Nanobody substitutions against a DUF4258 domain protein

The surface this nanobody covers centers on an exposed β-strand that mixes acidic and hydrophobic side chains. Neighboring strands and loops extend it on one side, and a histidine-bearing helix lies on the other. The target is a DUF4258 domain-containing protein from Alphaproteobacteria. Every structure and binding effect described here comes from prediction rather than measurement.

Target sequence: MKPIVFAPQAPFKIAQRRLWSTWVERCVRQPDWIENDPTDPTVERRFAVIPEHDARVLRVAVRETEREFFVISAFFDRGARKRHAAKHL

Starting nanobody: EVQLLESGGGLVQAGDSLRLSCAASGRTLRVKLYGWFRQAPGKEREFVAAILWSVDIAYYADSVKGRFTISRDNAKNTVYLQMNSLKPEDTAIYYCAAAKSFSREFYSEVSFYDYWGQGTQVTVSS

The two are predicted to dock like this:
């Protein structure tokens, strides 16, 4: 499997937000949906519903190369489900 | 800005196999999802299979599960549809499609895809 690598500040922020590493990994490897980042064409926003945390939507910003998934940020995105549904009406 | 060119269609007999190819060119780096759809005469275009490019996860319509396999070749920017155990019901024009996004909910909807090929005819005689 391609390794997941974290930007220098990401592990600290993930810990502060009390996010589980297994949720981030699930979002990177098995996203429910993916969007391109609006400003950086090398970055994706990957989204996953986390059933064990009230079905909240985790957003992970990641850059994929041939060698790795580079995780830039992760947080729960309160509006993501509604925006996703509206984009595809 | 993304061009899709299907090939590999033809006339075969029931039970035969056939492999379709979809060559992608242009600005393919933003493509997240490739799909195959088909349209029989007098019917709506229907979903066949899709592949999430980055993690190589595939999805199939129930009618083709176990018979068809979607795959990719990164070096050639090409998506394949291996069609085994073909039936007369599989007769259709097969279209390659591409999307700049991915959704586990919407991947099978025609309106989700941004780019389309011109199609290749598959005819399965009994």
């Amino acid at each position: 499997m391609k390794p997941i690598v974290f930007a220098p500040q990401a592990p600290f922020k993930i810990a502060q937000r009390r996010l589980w590493s297994t949720w981030v990994e699930r979002c990177v490897r098995q996203p429910d949906w993916i969007e391109n980042d609006p400003t950086d064409p090398t970055v994706e926003r990957r989204f996953a519903v986390i059933p064990e945390h009230d079905a909240r939507v985790l957003r992970v910003a990641v850059r994929e190369t041939e060698r790795e998934f580079f995780v830039i940020s992760a947080f729960f995105d309160r509006g993501a489900r509604k925006r996703h549904a509206a984009k595809h009406l | 800005e993304v061009q899709l060119l299907e090939s590999g269609g033809g006339l075969v007999q029931a039970g035969d196999s056939l492999r379709l190819s979809c060559a992608a060119s242009g600005r393919t780096l933003r493509v997240k999802l490739y799909g195959w759809f088909r349209q029989a005469p007098g019917k709506e275009r229907e979903f066949v299979a899709a592949i999430l490019w980055s993690v190589d996860i595939a999805y199939y319509a129930d009618s083709v599960k176990g018979r068809f396999t979607i795959s990719r070749d990164n070096a050639k920017n090409t998506v394949y549809l291996q069609m085994n155990s073909l039936k007369p019901e599989d007769t259709a024009i097969y279209y390659c499609a591409a999307a700049k996004s991915f959704s586990r909910e919407f991947y099978s909807e025609v309106s989700f895809y941004d780019y389309w090929g011109q199609g290749t005819q598959v005819t399965v005689s009994s």

Numbering runs sequentially along each chain, without an antibody scheme. At the start, the binder's CDR3 lies along the target strand: Phe102 and Arg104 pair their backbones with target Ile34 and Asp32, while Phe106 and Phe112 rest against the helix. CDR1 reaches target Asn36 and Glu44, and CDR2 reaches Ile34, Arg46 and Glu64. Each variant is built on the best design so far and compared with it.

Judged against the starting design, S54R in CDR2 leaves predicted binding about the same. The binder's serine hydrogen-bonds to target Arg46 and Glu64, whereas arginine only grazes Glu64, Thr65 and Glu66. Binder Leu52 and Phe102 also lose some packing. A positive charge near the glutamates may offset these losses. Serine stays.

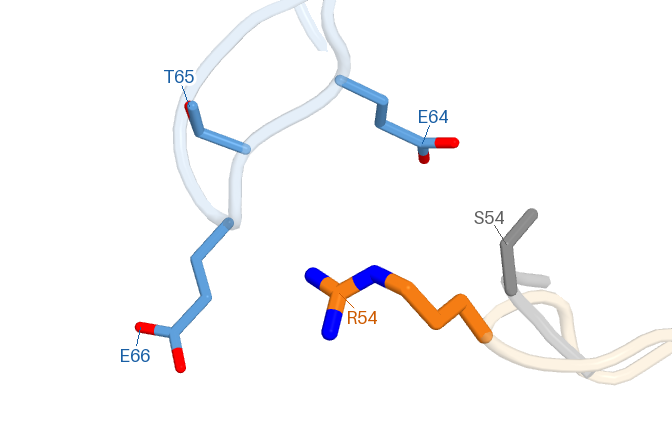
S54R near target Glu64, Thr65 and Glu66, with the old binder overlaid on the new pose, the old side chain gray, the new one orange and target residues blue. Dashes in these pictures mark polar contacts in a single prediction; the discussion ignores those that don't recur across predictions.

L52I, also in CDR2, is worth a look because it improves predicted binding. Leucine sits against target Ile34, which isoleucine merely brushes, so the local contact does not explain the gain. The branched side chain may reposition the loop: binder Ser54 trades its hydrogen bond to target Glu64 for one to Glu44, and binder Ile57 meets target Gln30. Ile52 is carried forward.

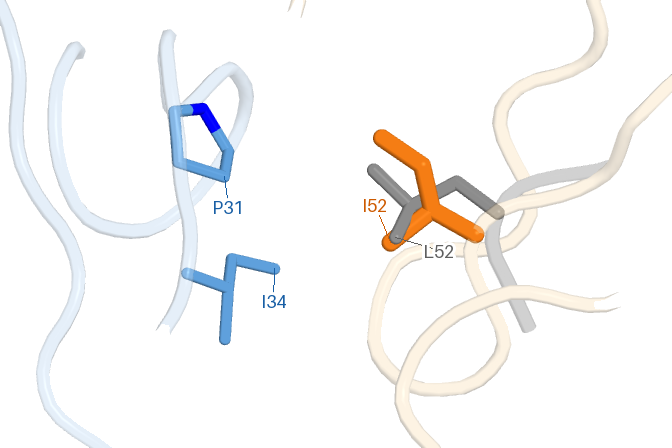
L52I with target Pro31 and Ile34.

The short version for R104H in CDR3: much worse predicted binding. Histidine keeps both the backbone pairing and the packing with target Asp32. Unlike arginine, however, it is short and mostly uncharged, so the inferred cost is lost attraction to that aspartate. Arginine stays.

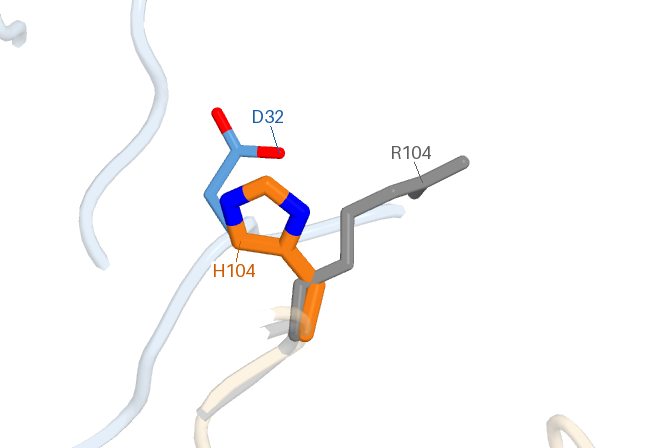
R104H beside target Asp32.

Against the best design so far, S54Y with S101R greatly diminishes predicted binding. Binder Ser54 bonds to target Glu44 and Arg46, and Ser101 lightly touches Ile34. With the bulkier replacements the complex cannot be modelled reliably, so neither substitution can be singled out. Both are dropped.

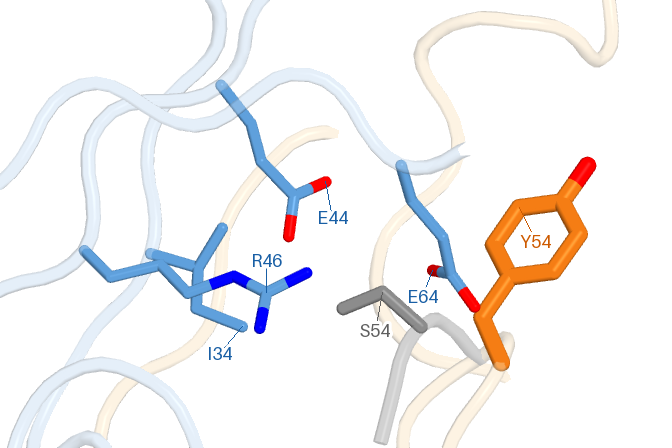
S54Y overlaid on the earlier design's pose, with target Ile34, Glu44, Arg46 and Glu64.

S101V in CDR3 deserves a look, as it hardly moves predicted binding. Valine exchanges serine's glancing contact with target Ile34 for packing against Glu35. A nonpolar group probably has little to offer this charged neighbor, and it is not kept.

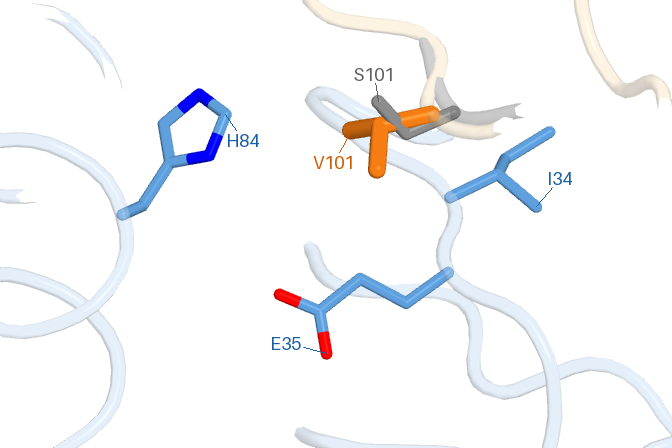
S101V with target Ile34, Glu35 and His84.

In brief, L29F with R104S is predicted to bind much worse. In CDR1, phenylalanine settles against target Pro41, which leucine only skims. Serine at binder position 104 preserves the backbone pairing with target Asp32 and adds a hydrogen bond to its backbone, but carries no charge. That loss is a plausible cause, although the effects are not separated. Neither is retained.

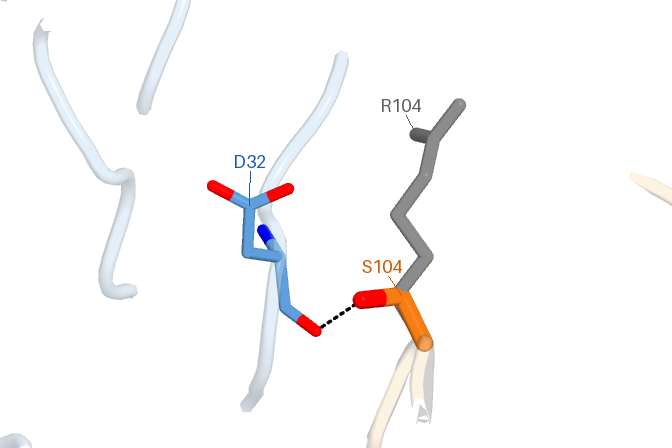
R104S, from the variant with L29F, beside target Asp32.

Relative to the best design so far, L29P with R104S also sharply lowers predicted binding. Proline leaves only a faint contact with target Asn36, giving up leucine's slight touch on Pro41, and binder Ser104 behaves as before. The shared substitution casts suspicion on removing arginine, in line with R104H. The pair is discarded.

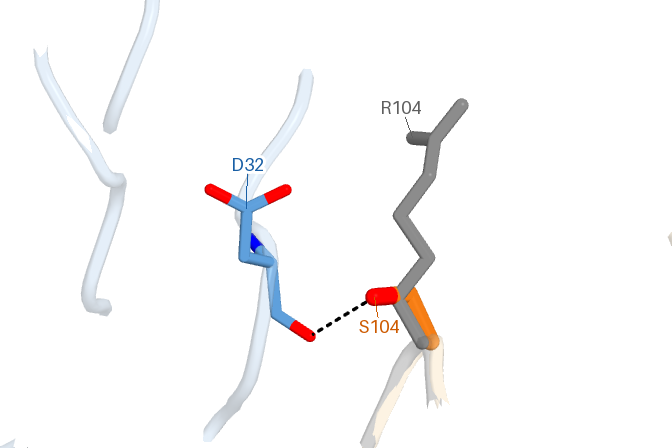
R104S, from the variant with L29P, beside target Asp32.

S54L is instructive because it severely impairs predicted binding. Leucine cannot make serine's hydrogen bonds to target Glu44 and Arg46, and only grazes Lys2 and Glu64. Binder Ile57 also leaves target Gln30. This charged patch seems to suit a polar group, and size alone is not the explanation, since the long, flexible arginine is tolerated in the starting design. Serine stays.

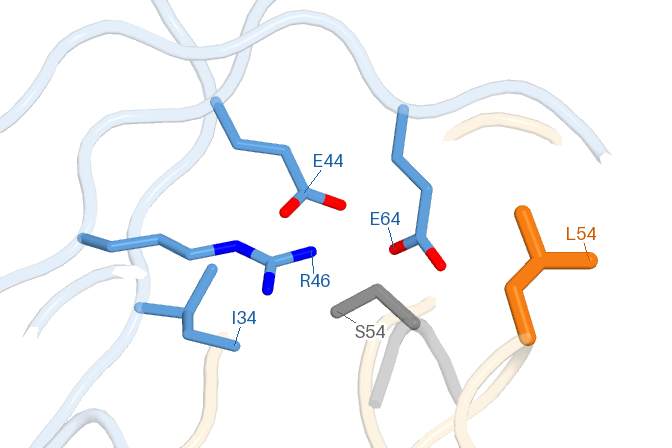
S54L with target Ile34, Glu44, Arg46 and Glu64.

The short version for R30K with F102L: predicted binding is far weaker. Binder Arg30 lies against target Asn36 and makes a backbone hydrogen bond to it, while Phe102 spans target Asp32, Trp33 and Ile34. The variant has no dependable modelled pose. Both substitutions conserve general character, so exact shape may matter at one or both positions. Neither is kept.

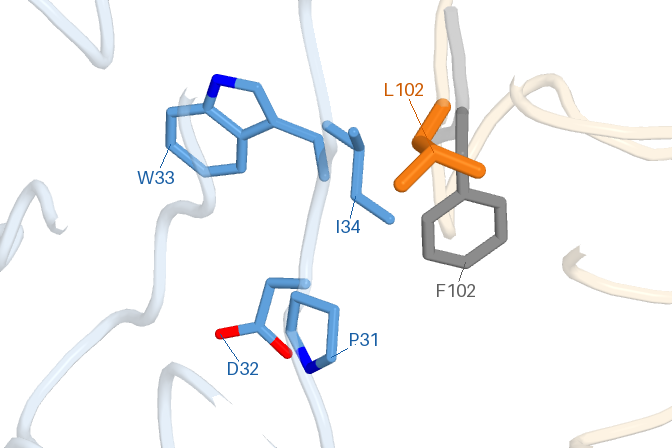
F102L overlaid on the earlier design's pose, with target Pro31, Asp32, Trp33 and Ile34.

Judged against the best design so far, E109T in CDR3 makes little difference to predicted binding. The glutamate hydrogen-bonds to target His88, while threonine has no lasting contact. That bond appears dispensable, perhaps because water competes for it. Glutamate remains.

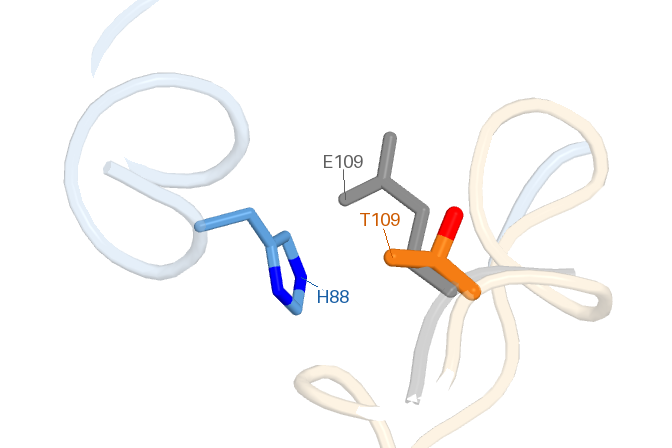
E109T near target His88.

S54H with F106N merits attention because it greatly impairs predicted binding. Histidine gives up the bonds to target Glu44 and Arg46 and only brushes Glu64. In CDR3, asparagine still meets target His88 but loses the phenyl ring's contact with His84. Binder Arg104 gains a bond to the backbone of target Pro31, while Ile57 loses Gln30. Either substitution could be responsible, and both are dropped.

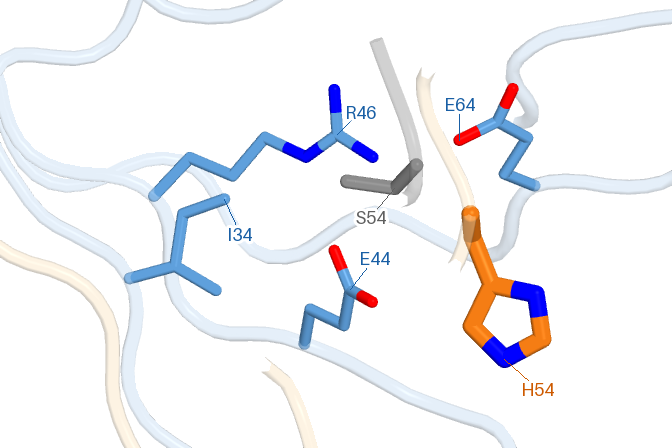
S54H with target Ile34, Glu44, Arg46 and Glu64.

For I57R with F106Y, the summary is little or no change in predicted binding. In CDR2, arginine replaces packing against target Gln30 with a hydrogen bond to the backbone of Pro31. Tyrosine covers target His84 and His88 as phenylalanine does, suggesting that either ring fits there. The pair is not adopted.

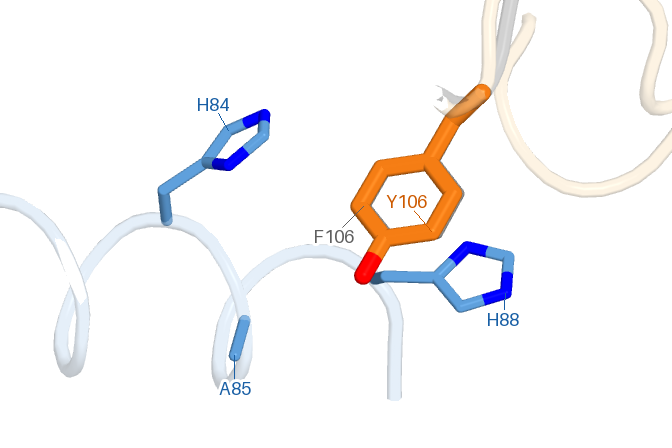
F106Y with target His84, Ala85 and His88.

Compared with the best design so far, R30Q with F102M greatly reduces predicted binding. Glutamine retains the contacts with target Asn36. Methionine keeps the backbone pairing with Ile34 and still lies against Trp33 and Ile34, but no longer covers Asp32. Other contacts shift, including loss of binder Ser54's bond to target Glu44. Losing the flat ring, the positive charge or both may unsettle the fit. Neither substitution is kept.

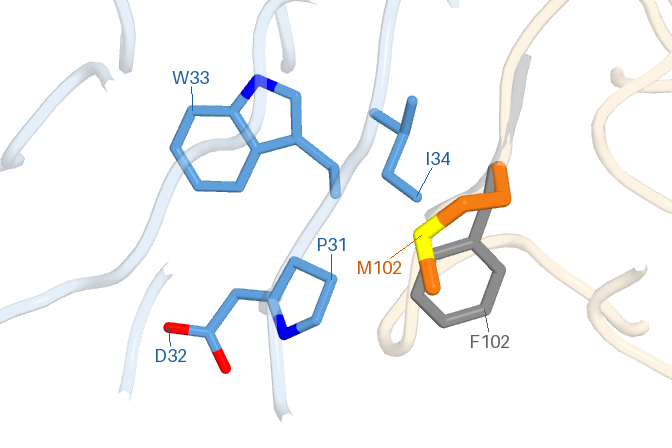
F102M with target Pro31, Asp32, Trp33 and Ile34.

V55L in CDR2 is worth a look because it improves predicted binding. Valine only skirts target Val28, Arg29, Arg46 and Phe69. The longer leucine nestles against Pro31, Arg46 and Phe69, apparently filling a hollow lined by rings and the arginine's hydrocarbon stem. Although binder Ile57 loses its contact with target Gln30, Leu55 is carried forward.

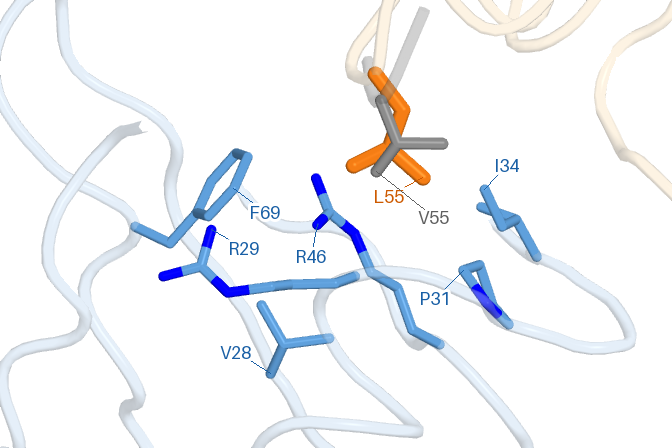
V55L with target Val28, Arg29, Pro31, Ile34, Arg46 and Phe69.

The short version for S101E with F106Y: better predicted binding. Where serine hardly reaches target Ile34, glutamate forms a salt bridge with Lys87 and a hydrogen bond to His88, despite lying against the like-charged Glu35. Tyrosine keeps the contacts with His84 and His88, and binder Leu55 now also meets target Arg29. The new polar bonds make glutamate the likelier contributor, but it is not tested alone. Both are carried forward.

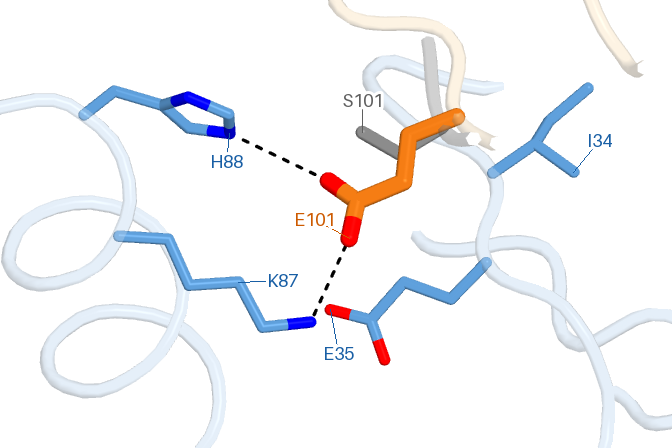
S101E with target Ile34, Glu35, Lys87 and His88.

Judged against the best design so far, K32R with E105R improves predicted binding. In CDR1, arginine keeps lysine's salt bridge with target Glu44, its hydrogen bond to Asn36 and its packing against Ile34. Its broader head also bonds to the backbone of Pro41. Binder position 105 has no persistent contact either way, although reversing its charge could help near this acidic strand. The credit cannot be divided, and both are kept.

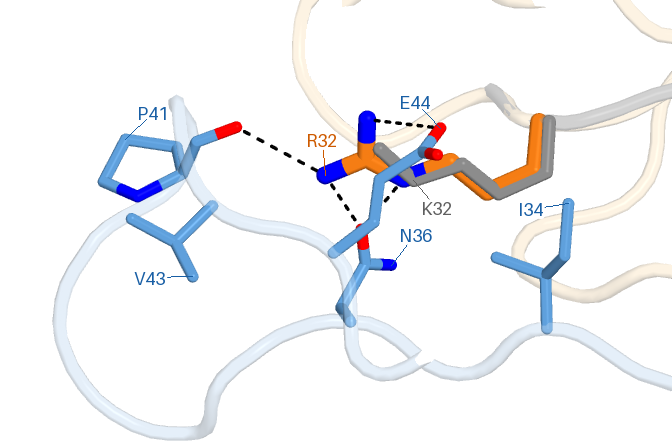
K32R with target Ile34, Asn36, Pro41, Val43 and Glu44.

R32K with L55T is instructive because it severely impairs predicted binding. Lysine forfeits the bond to the backbone of target Pro41. The smaller, polar threonine retains Pro31 but loses Arg29, Arg46 and Phe69. Binder Leu29 and Ile57 pick up packing, while Ser54 loses some. Both substitutions remove contacts gained earlier, so both may contribute. Neither is retained.

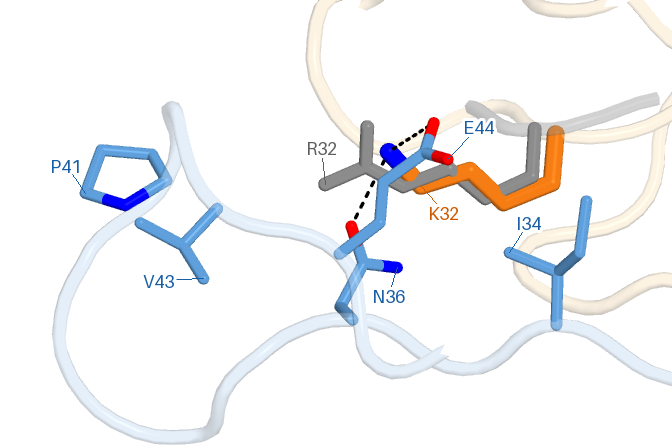
R32K with target Ile34, Asn36, Pro41, Val43 and Glu44.

In short, L55V with E101S is expected to bind much worse. Of leucine's target partners, valine holds only Phe69. Serine loses the salt bridge to Lys87 and the hydrogen bond to His88. The result supports the value of binder Leu55 and Glu101 together without apportioning it, and both stay.

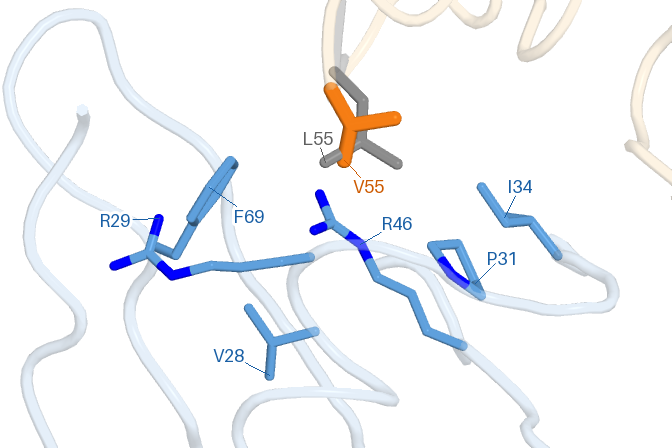
L55V with target Val28, Arg29, Pro31, Ile34, Arg46 and Phe69.

Against the best design so far, R104N greatly diminishes predicted binding. Here the binder's arginine forms a salt bridge with target Asp32 in addition to the backbone pairing, and with asparagine the complex cannot be placed reliably. As with histidine and serine, the inference is that a short, neutral side chain cannot replace arginine's reach and charge. Arginine stays.

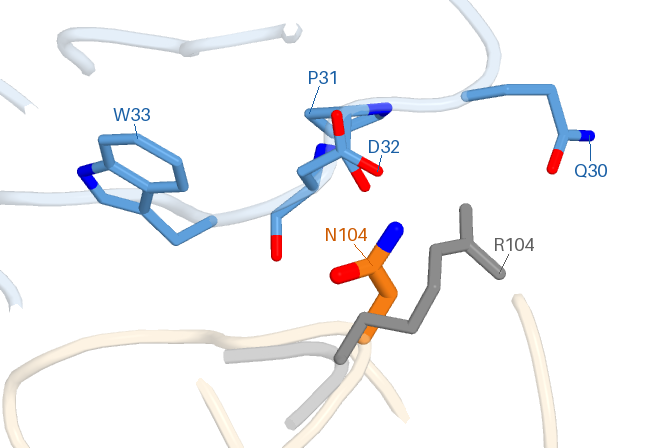
R104N overlaid on the earlier design's pose, with target Gln30, Pro31, Asp32 and Trp33.

The best design overall carries K32R, L52I, V55L, S101E, E105R and F106Y. It is predicted to bind far better than the starting nanobody, and its interface is modelled with confidence.

Final nanobody: EVQLLESGGGLVQAGDSLRLSCAASGRTLRVRLYGWFRQAPGKEREFVAAIIWSLDIAYYADSVKGRFTISRDNAKNTVYLQMNSLKPEDTAIYYCAAAKEFSRRYYSEVSFYDYWGQGTQVTVSS

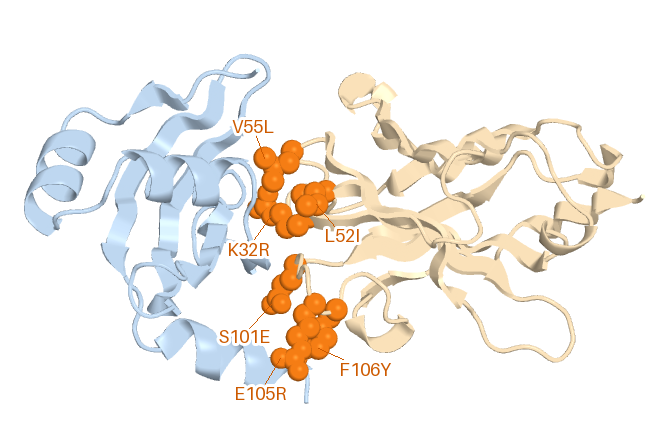
The whole final complex, with the target pale blue, the binder pale orange and side chains that differ from the start as orange spheres.

The predictions favor a CDR3 that pairs with the target strand, with Arg104 facing target Asp32 and Phe102 lying across Asp32, Trp33 and Ile34. Toward the helix, they favor an aromatic ring at binder position 106 against His84 and His88, and probably glutamate at 101 to meet Lys87. In CDR2, they favor isoleucine at 52, serine at 54 to bond with target Glu44 and Arg46, and leucine at 55 to fill the space by Pro31 and Phe69. In CDR1, the favored design has arginines at 30 and 32 around target Asn36, Pro41 and Glu44, though their evidence, like that for binder positions 101, 102, 105 and 106, comes from paired substitutions.

The clearest things to avoid are a short, neutral residue at binder position 104 and leucine at 54. Paired variants also caution against rings at 54, smaller residues at 55 and removing the ring at 102 or 106. Keeping the backbone hydrogen bonds is not enough, since the side chains also appear to need the charge and shape that suit their target neighbors.